User: The target is an HTH hxlR-type domain-containing protein: MAATYMADGDLFTCPVEATTSLIGKKWVPTIMMTLADQPYRFEALHSTMAASKKVLKQQLDVLIANGLVHNDKQQRDNQVISSYSLTAQGTALMPVIFAMKEWGTQHLVCDASGSRSEV

The starting design is a 72-residue minibinder: SALDIVRRMIRITTRTINALKRLLRRVAEIGGEAAERLRRRIIRMVKRLIKMLIMLLDLDDDLEEAEERADQ

In silico complex, binder last:
């Protein structure tokens, strides 16, 4: 019996496919790389990327529901202070995301630097 | 309050998802056709709970906005 992997409630026989189904969603790697350094409040996180507030919230909800991000809400001075951070599971995924960033930087560049990917 | 109820539901749903993930790992150790059918049922439940958790997170935001407007 081959092992199976679950991501976002879907089954996979390949653990790479399971992982990419989570991190291949738009903005997810960017959100996770941003949160890897420190927790962020929503407005601060939104200011680091071009996503609309609605799209950012949708992806954060997916990440929270899949156990990669935690939203800490605390009452302070009649206001709810909300911050987002990686969970332990989310942090454990970061070496994979950084490897993808490194590979993409080396092989997929197509900006004004003029470099063409050899591969 | 409605916000307190929703936040309690979020906590319960999150804990249930985590408990089902733990159960799934234990069932995977058993093997056999009956255990495989149970695994599939657990996975379907997790998917439904993930969707419900996303809806609850959206509802929490809507209720926060409504409370802020009512305070104006």
């Amino acid at each position: 019996m081959a092992a199976t992997y679950m991501a976002d409630g879907d089954l996979f026989t390949c653990p790479v496919e399971a992982t990419t189904s989570l991190i291949g969603k738009k903005w997810v790697p960017t959100i996770m790389m941003t949160l890897a350094d420190q927790p962020y409040r929503f407005e601060a996180l939104h200011s680091t990327m071009a996503a609309s507030k609605k799209v950012l919230k949708q992806q954060l909800d997916v990440l929270i529901a899949n156990g990669l991000v935690h939203n800490d809400k605390q009452q302070r001075d009649n206001q709810v202070i909300s911050s987002y951070s990686l969970t332990a599971q989310g942090t454990a995924l970061m070496p994979v995301i950084f490897a993808m960033k490194e590979w993409g930087t080396q092989h997929l560049v197509c900006d004004a630097s003029g470099s063409r990917s050899e591969v | 309050s409605a916000l307190d109820i929703v936040r309690r539901m979020i906590r319960i749903t999150t804990r249930t998802i985590n408990a089902l993930k733990r159960l799934l790992r234990r069932v995977a150790e058993i093997g056999g056709e009956a255990a495989e059918r149970l695994r599939r049922r657990i996975i379907r439940m997790v998917k439904r709970l993930i969707k419900m958790l996303i809806m609850l997170l959206d509802l929490d935001d809507d209720l926060e906005e409504a409370e802020e407007r009512a305070d104006q």

Where does it sit?

Model: Mostly through its second helix, it spans the target's N-terminal stretch around Met6 and Leu11, a helix running through Lys57 to Ala65, and a strand bearing Lys73. All structures and binding effects here are computational predictions, with no experimental measurements behind them.

User: With the start as the baseline, what do Arg39 to Phe and Lys47 to Asn do?

Model: Predicted binding is weaker. In the baseline, these second-helix residues make a hydrogen bond to target Thr4 and a salt bridge to target Asp10, respectively. Phe's side chain cannot replace that bond and Asn has no charge, which may explain the drop, but the variant cannot be placed reliably.

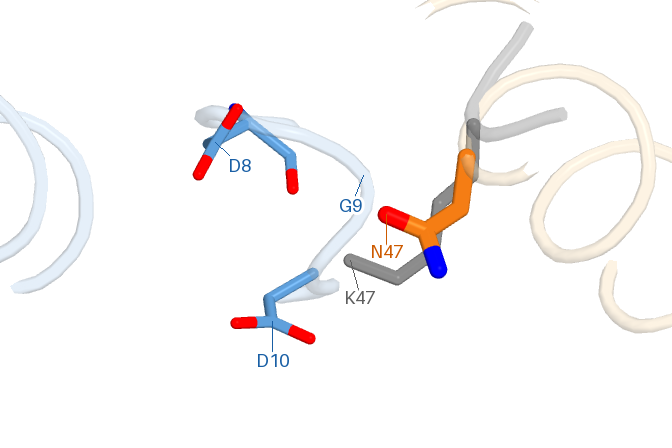
Lys47 to Asn, with the old side chain gray, the new one orange, and target Asp8, Gly9 and Asp10 blue. The close-ups each come from a single predicted structure, whose polar contacts are dashed; only those that persist from model to model count as bonds in the text.

User: What about Ile54 to Val with Leu57 to Tyr?

Model: The pair ranks lower. The original side chains lie against the target helix, Ile54 on its Asp61, Val62 and Ala65, and Leu57 on its Asp61 and Ile64. Shrinking one and enlarging the other may spoil that fit, though no dependable binding arrangement emerges to show it.

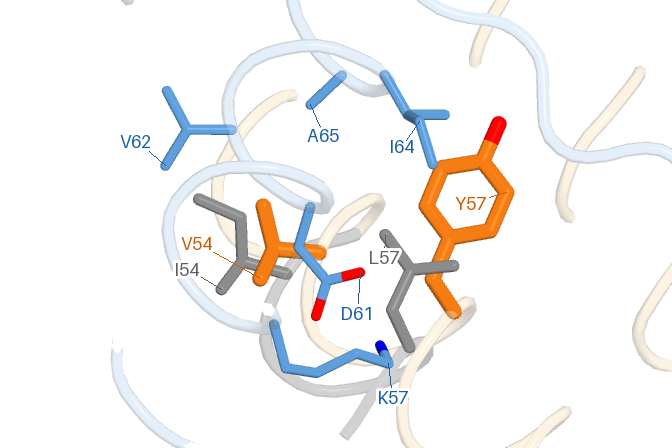
Ile54 to Val and Leu57 to Tyr beside target Asp61, Val62, Ile64 and Ala65.

User: And Ile43 to Ala with Asp60 to Glu?

Model: Predicted binding is much stronger, and this becomes the baseline. Ile43 touches target Met6 and Leu11, whereas Ala touches only Leu11. Farther along the second helix, Glu60 keeps the salt bridge to target Lys73 and also rests against it. An unfavorable approach between binder Arg7 and that lysine disappears. Less crowding or better reach could be responsible; this round cannot separate them.

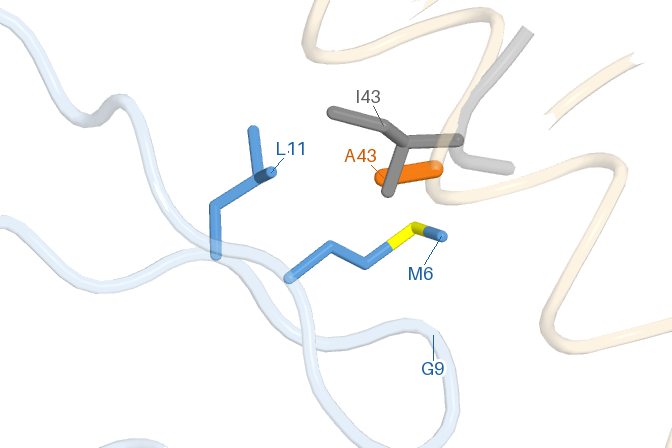
Ile43 to Ala beside target Met6, Gly9 and Leu11.

User: How do Leu24 to Asp and Ile50 to Glu fare?

Model: They underperform badly in silico. Leu24, on the first helix, normally covers target Met6, while Ile50 lies against target Asp8. The variant has no trustworthy placement, but putting acids beside a nonpolar side chain and another acid is plausibly costly.

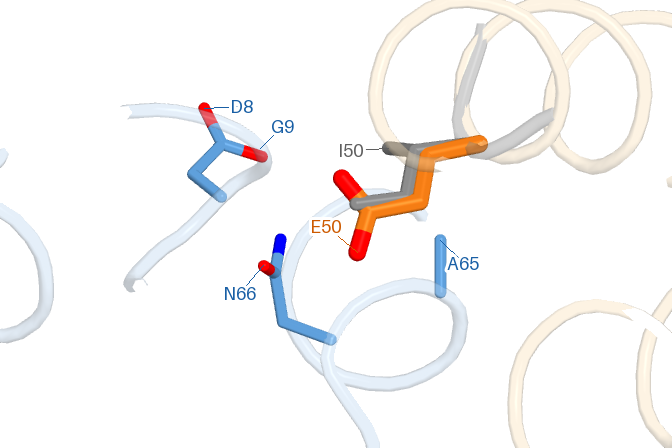
Ile50 to Glu, overlaid on the baseline pose, near target Asp8, Gly9, Ala65 and Asn66.

User: What does Glu60 to Lys do alone?

Model: It ranks far lower. The salt bridge and packing with target Lys73 vanish, and the new lysine only grazes target Asn71. Position 60 appears to need a negative charge to complement that target lysine.

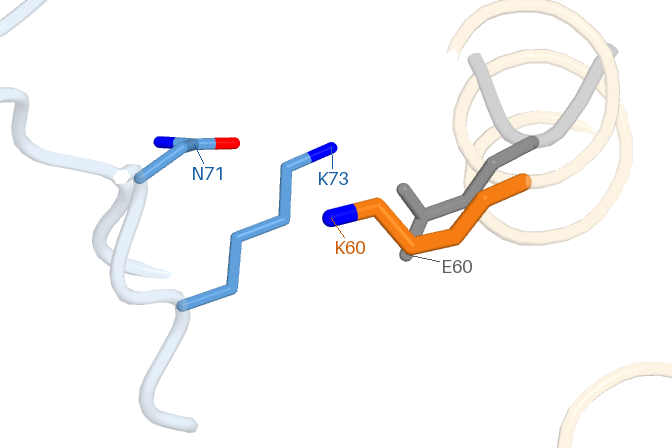
Glu60 to Lys beside target Asn71 and Lys73.

User: What about Lys21 to Met with Ile54 to Ala?

Model: Predicted binding is much weaker. On the first helix, Met21 touches target Met6 just as Lys does. Ala54, however, hardly reaches target Asp61 and loses the contact Ile makes with target Val62. Lost packing is the likelier cause, though neither mutation is isolated.

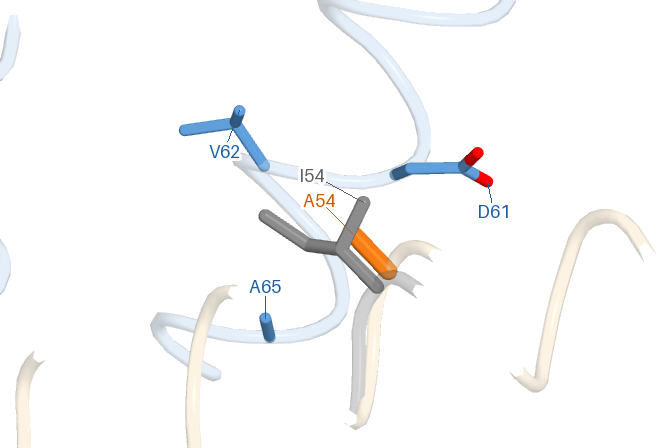
Ile54 to Ala facing target Asp61, Val62 and Ala65.

User: And Lys47 to Arg with Ile54 to Lys?

Model: This variant ranks far lower. Lys47 forms salt bridges with target Asp8 and Asp10; Arg keeps only the latter and shifts a backbone hydrogen bond from target Asp8 to Gly9. Lys54 still lies on the target helix and pairs with target Asp8. Elsewhere, binder Lys21 leaves target Met6, and binder Arg7 again nears target Lys73. The new salt bridge apparently cannot offset these changes.

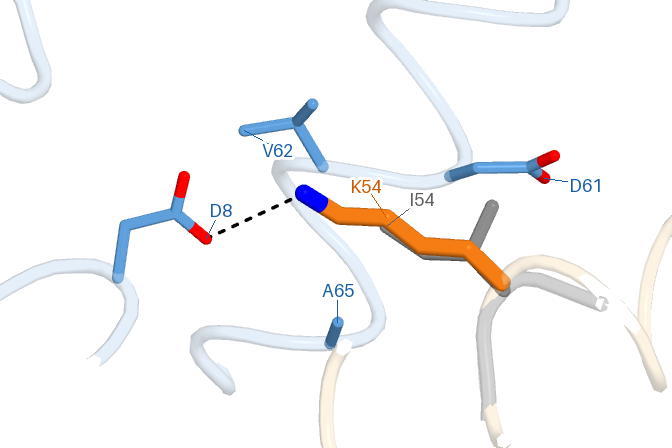
Ile54 to Lys with target Asp8, Asp61, Val62 and Ala65.

User: How about Leu3 to Lys with Ala43 to Val?

Model: In silico, it underperforms by a wide margin. Leu3 has no consistent partner, while Lys3 hydrogen-bonds to target Gln75. Val43 touches target Met6, Gly9 and Asp10 in addition to Leu11. Added contacts need not help: a branched side chain may crowd this spot, consistent with the earlier Ile, though both comparisons include a second mutation.

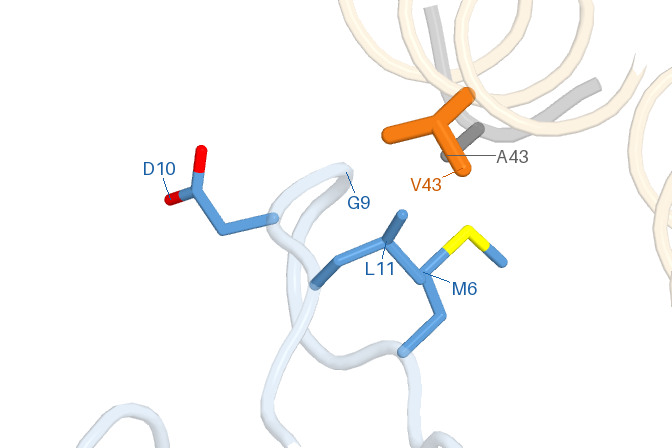
Ala43 to Val among target Met6, Gly9, Asp10 and Leu11.

User: What happens with Glu36 to Asn and Asp58 to Asn?

Model: Predicted binding is essentially unchanged, so the baseline stays. Position 36 loses most of its contact with target Ala2. Asn58 trades a salt bridge to target Lys57 for a hydrogen bond and removes a negative charge near target Asp61. Gains and losses may cancel.

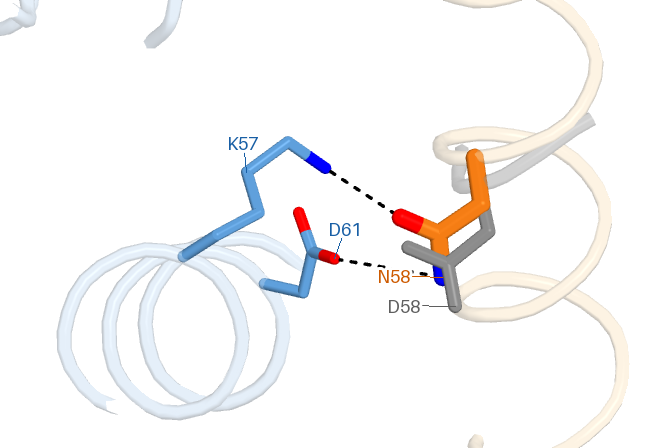
Asp58 to Asn beside target Lys57 and Asp61.

User: And Lys47 to His alone?

Model: It ranks much lower. His preserves the hydrogen bond to the target's Asp8 backbone and the contact with its Gly9, but loses the salt bridges to its Asp8 and Asp10. Since His is shorter and mostly neutral, this suggests the acidic patch needs a positive charge with reach.

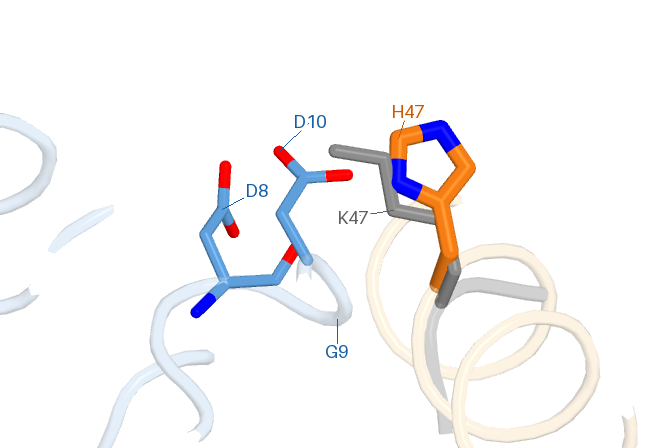
Lys47 to His near target Asp8, Gly9 and Asp10.

User: What about Glu60 to Leu with the binder's Asp61 to Leu?

Model: Predicted binding is far weaker. Both acids pair with target Lys73, and binder Asp61 also with target Lys57. Leu60 merely brushes the former lysine, and Leu61 rests on the latter. Losing the salt bridges seems to outweigh any relief of repulsion from the target's own Asp61.

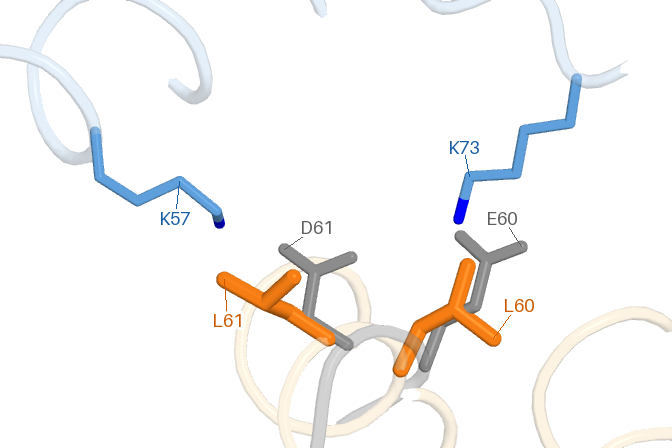
Binder Glu60 to Leu and Asp61 to Leu beside target Lys57 and Lys73.

User: How do Leu24 to Phe and Asp71 to Asn fare?

Model: They outperform the baseline in silico, and both carry forward. Where Leu reaches only target Met6, the aromatic ring spreads across target Thr4, Tyr5, Met6 and Leu11, although binder Lys21 loses its contact with that methionine. Position 71 has no lasting target contact either way, so broader packing is the probable, though not isolated, cause.

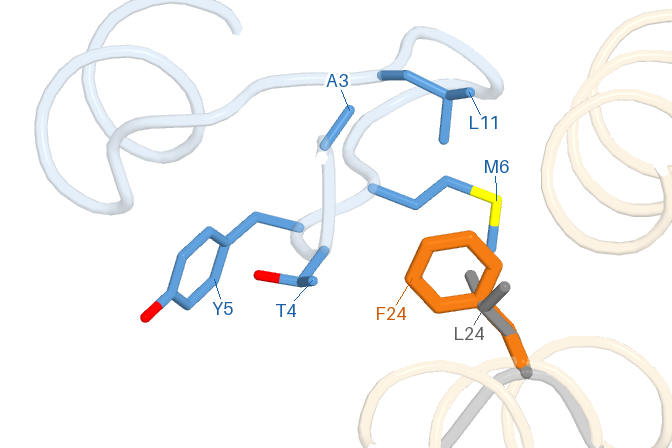
Leu24 to Phe with target Thr4, Tyr5, Met6 and Leu11.

User: What does Asp58 to Gln do?

Model: It ranks higher and becomes the baseline. Gln gives up the salt bridge to target Lys57 and only skims target Asp61, without Asp's like charge. Reduced repulsion may help, but Asn also removes that charge and brings no gain in its paired round, so the contacts leave this partly unexplained.

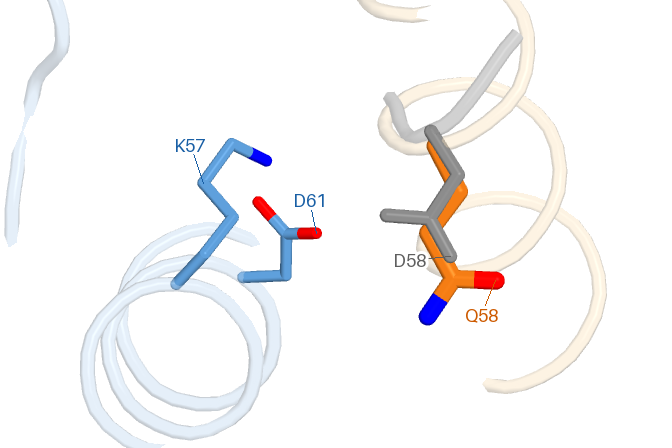
Asp58 to Gln beside target Lys57 and Asp61.

User: And Ile12 to Gly with Ile50 to Gln?

Model: Predicted binding is weaker. Position 12 has no stable target contact before or after, though Gly could loosen the first helix. Gln50 still touches target Asp8 and adds hydrogen bonds to the target's Asn66 and Ala65 backbone. Meanwhile, binder Lys47 loses its salt bridge to target Asp8, and binder Val46 and Glu64 lose contact with target Gly9 and Val80, respectively.

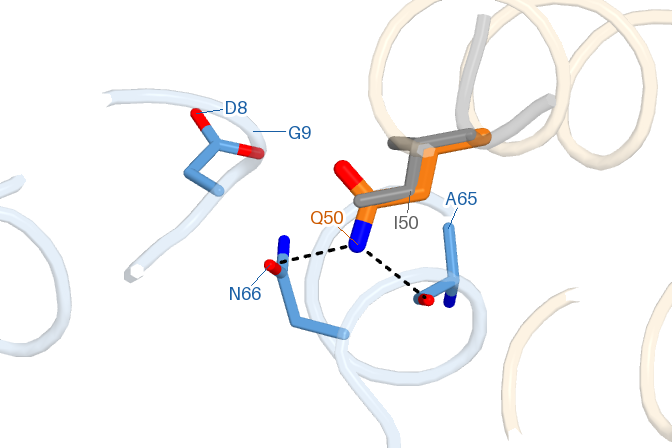
Ile50 to Gln among target Asp8, Gly9, Ala65 and Asn66.

User: What about Phe24 to Ile with Gln58 to Asp?

Model: The pair ranks far lower. Ile24 retains only target Met6 from the ring's patch, and Asp58 restores both the salt bridge to target Lys57 and the like charge near target Asp61. Binder Lys21 moves from target Asn66 to Met6, and binder Arg40 leaves target Leu11. Asp58 ranks below Gln on its own, and reduced packing probably adds to the cost.

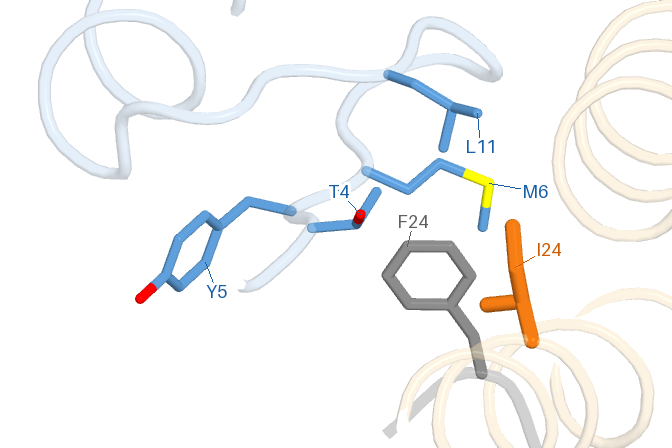
Phe24 to Ile with target Thr4, Tyr5, Met6 and Leu11.

User: And Ile50 to Gln by itself?

Model: It underperforms in silico, even with Ile12 intact. The same hydrogen bonds to target Ala65 and Asn66 appear, and binder Val46, Lys47 and Glu64 lose the same contacts. Gln seems to gain its bonds at the expense of the surrounding fit.

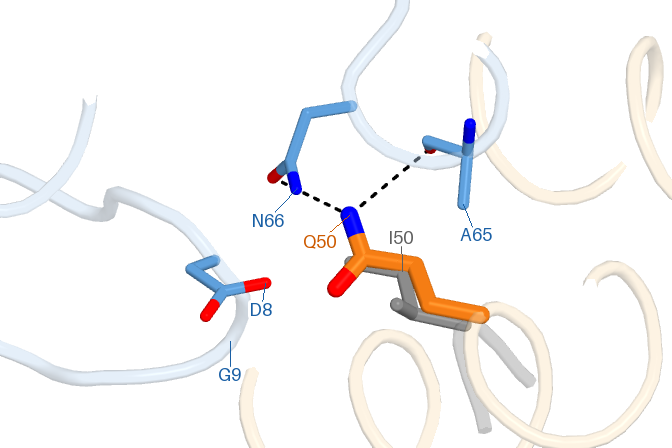
Ile50 to Gln as a single mutation, near target Asp8, Gly9, Ala65 and Asn66.

User: Which design ranks highest overall?

Model: The one carrying Leu24 to Phe, Ile43 to Ala, Asp58 to Gln, Asp60 to Glu and Asp71 to Asn. Its predicted binding is much stronger than the start's, with a confidently modelled interface.

Its sequence is: SALDIVRRMIRITTRTINALKRLFRRVAEIGGEAAERLRRRIARMVKRLIKMLIMLLQLEDDLEEAEERANQ

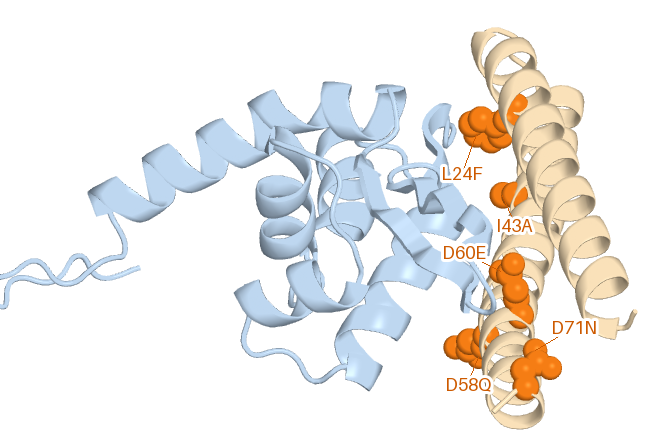
The whole complex, with the target pale blue, the binder pale orange, and side chains differing from the start as orange spheres.

User: What does this target want from a binder?

Model: The predictions favor fitted nonpolar packing combined with complementary charges. Against the target's Met6 and Leu11, that means aromatic Phe at binder position 24 and small Ala at 43. Along the second helix, they favor Ile50 by the target's Asp8 loop, and Ile54 and Leu57 against its helix. Apart from Ile50, these preferences rest on paired mutations.

Single mutations support Lys47 facing target Asp8 and Asp10, an acid at 60 facing target Lys73, and neutral Gln58 near target Asp61. Binder Asp61 and Glu64 extend the salt bridges to the target's lysines.

The predictions argue against removing or reversing the charges at 47 and 60, adding bulk at 43, shrinking or charging 24 or 54, and making 50 polar, even when that adds hydrogen bonds.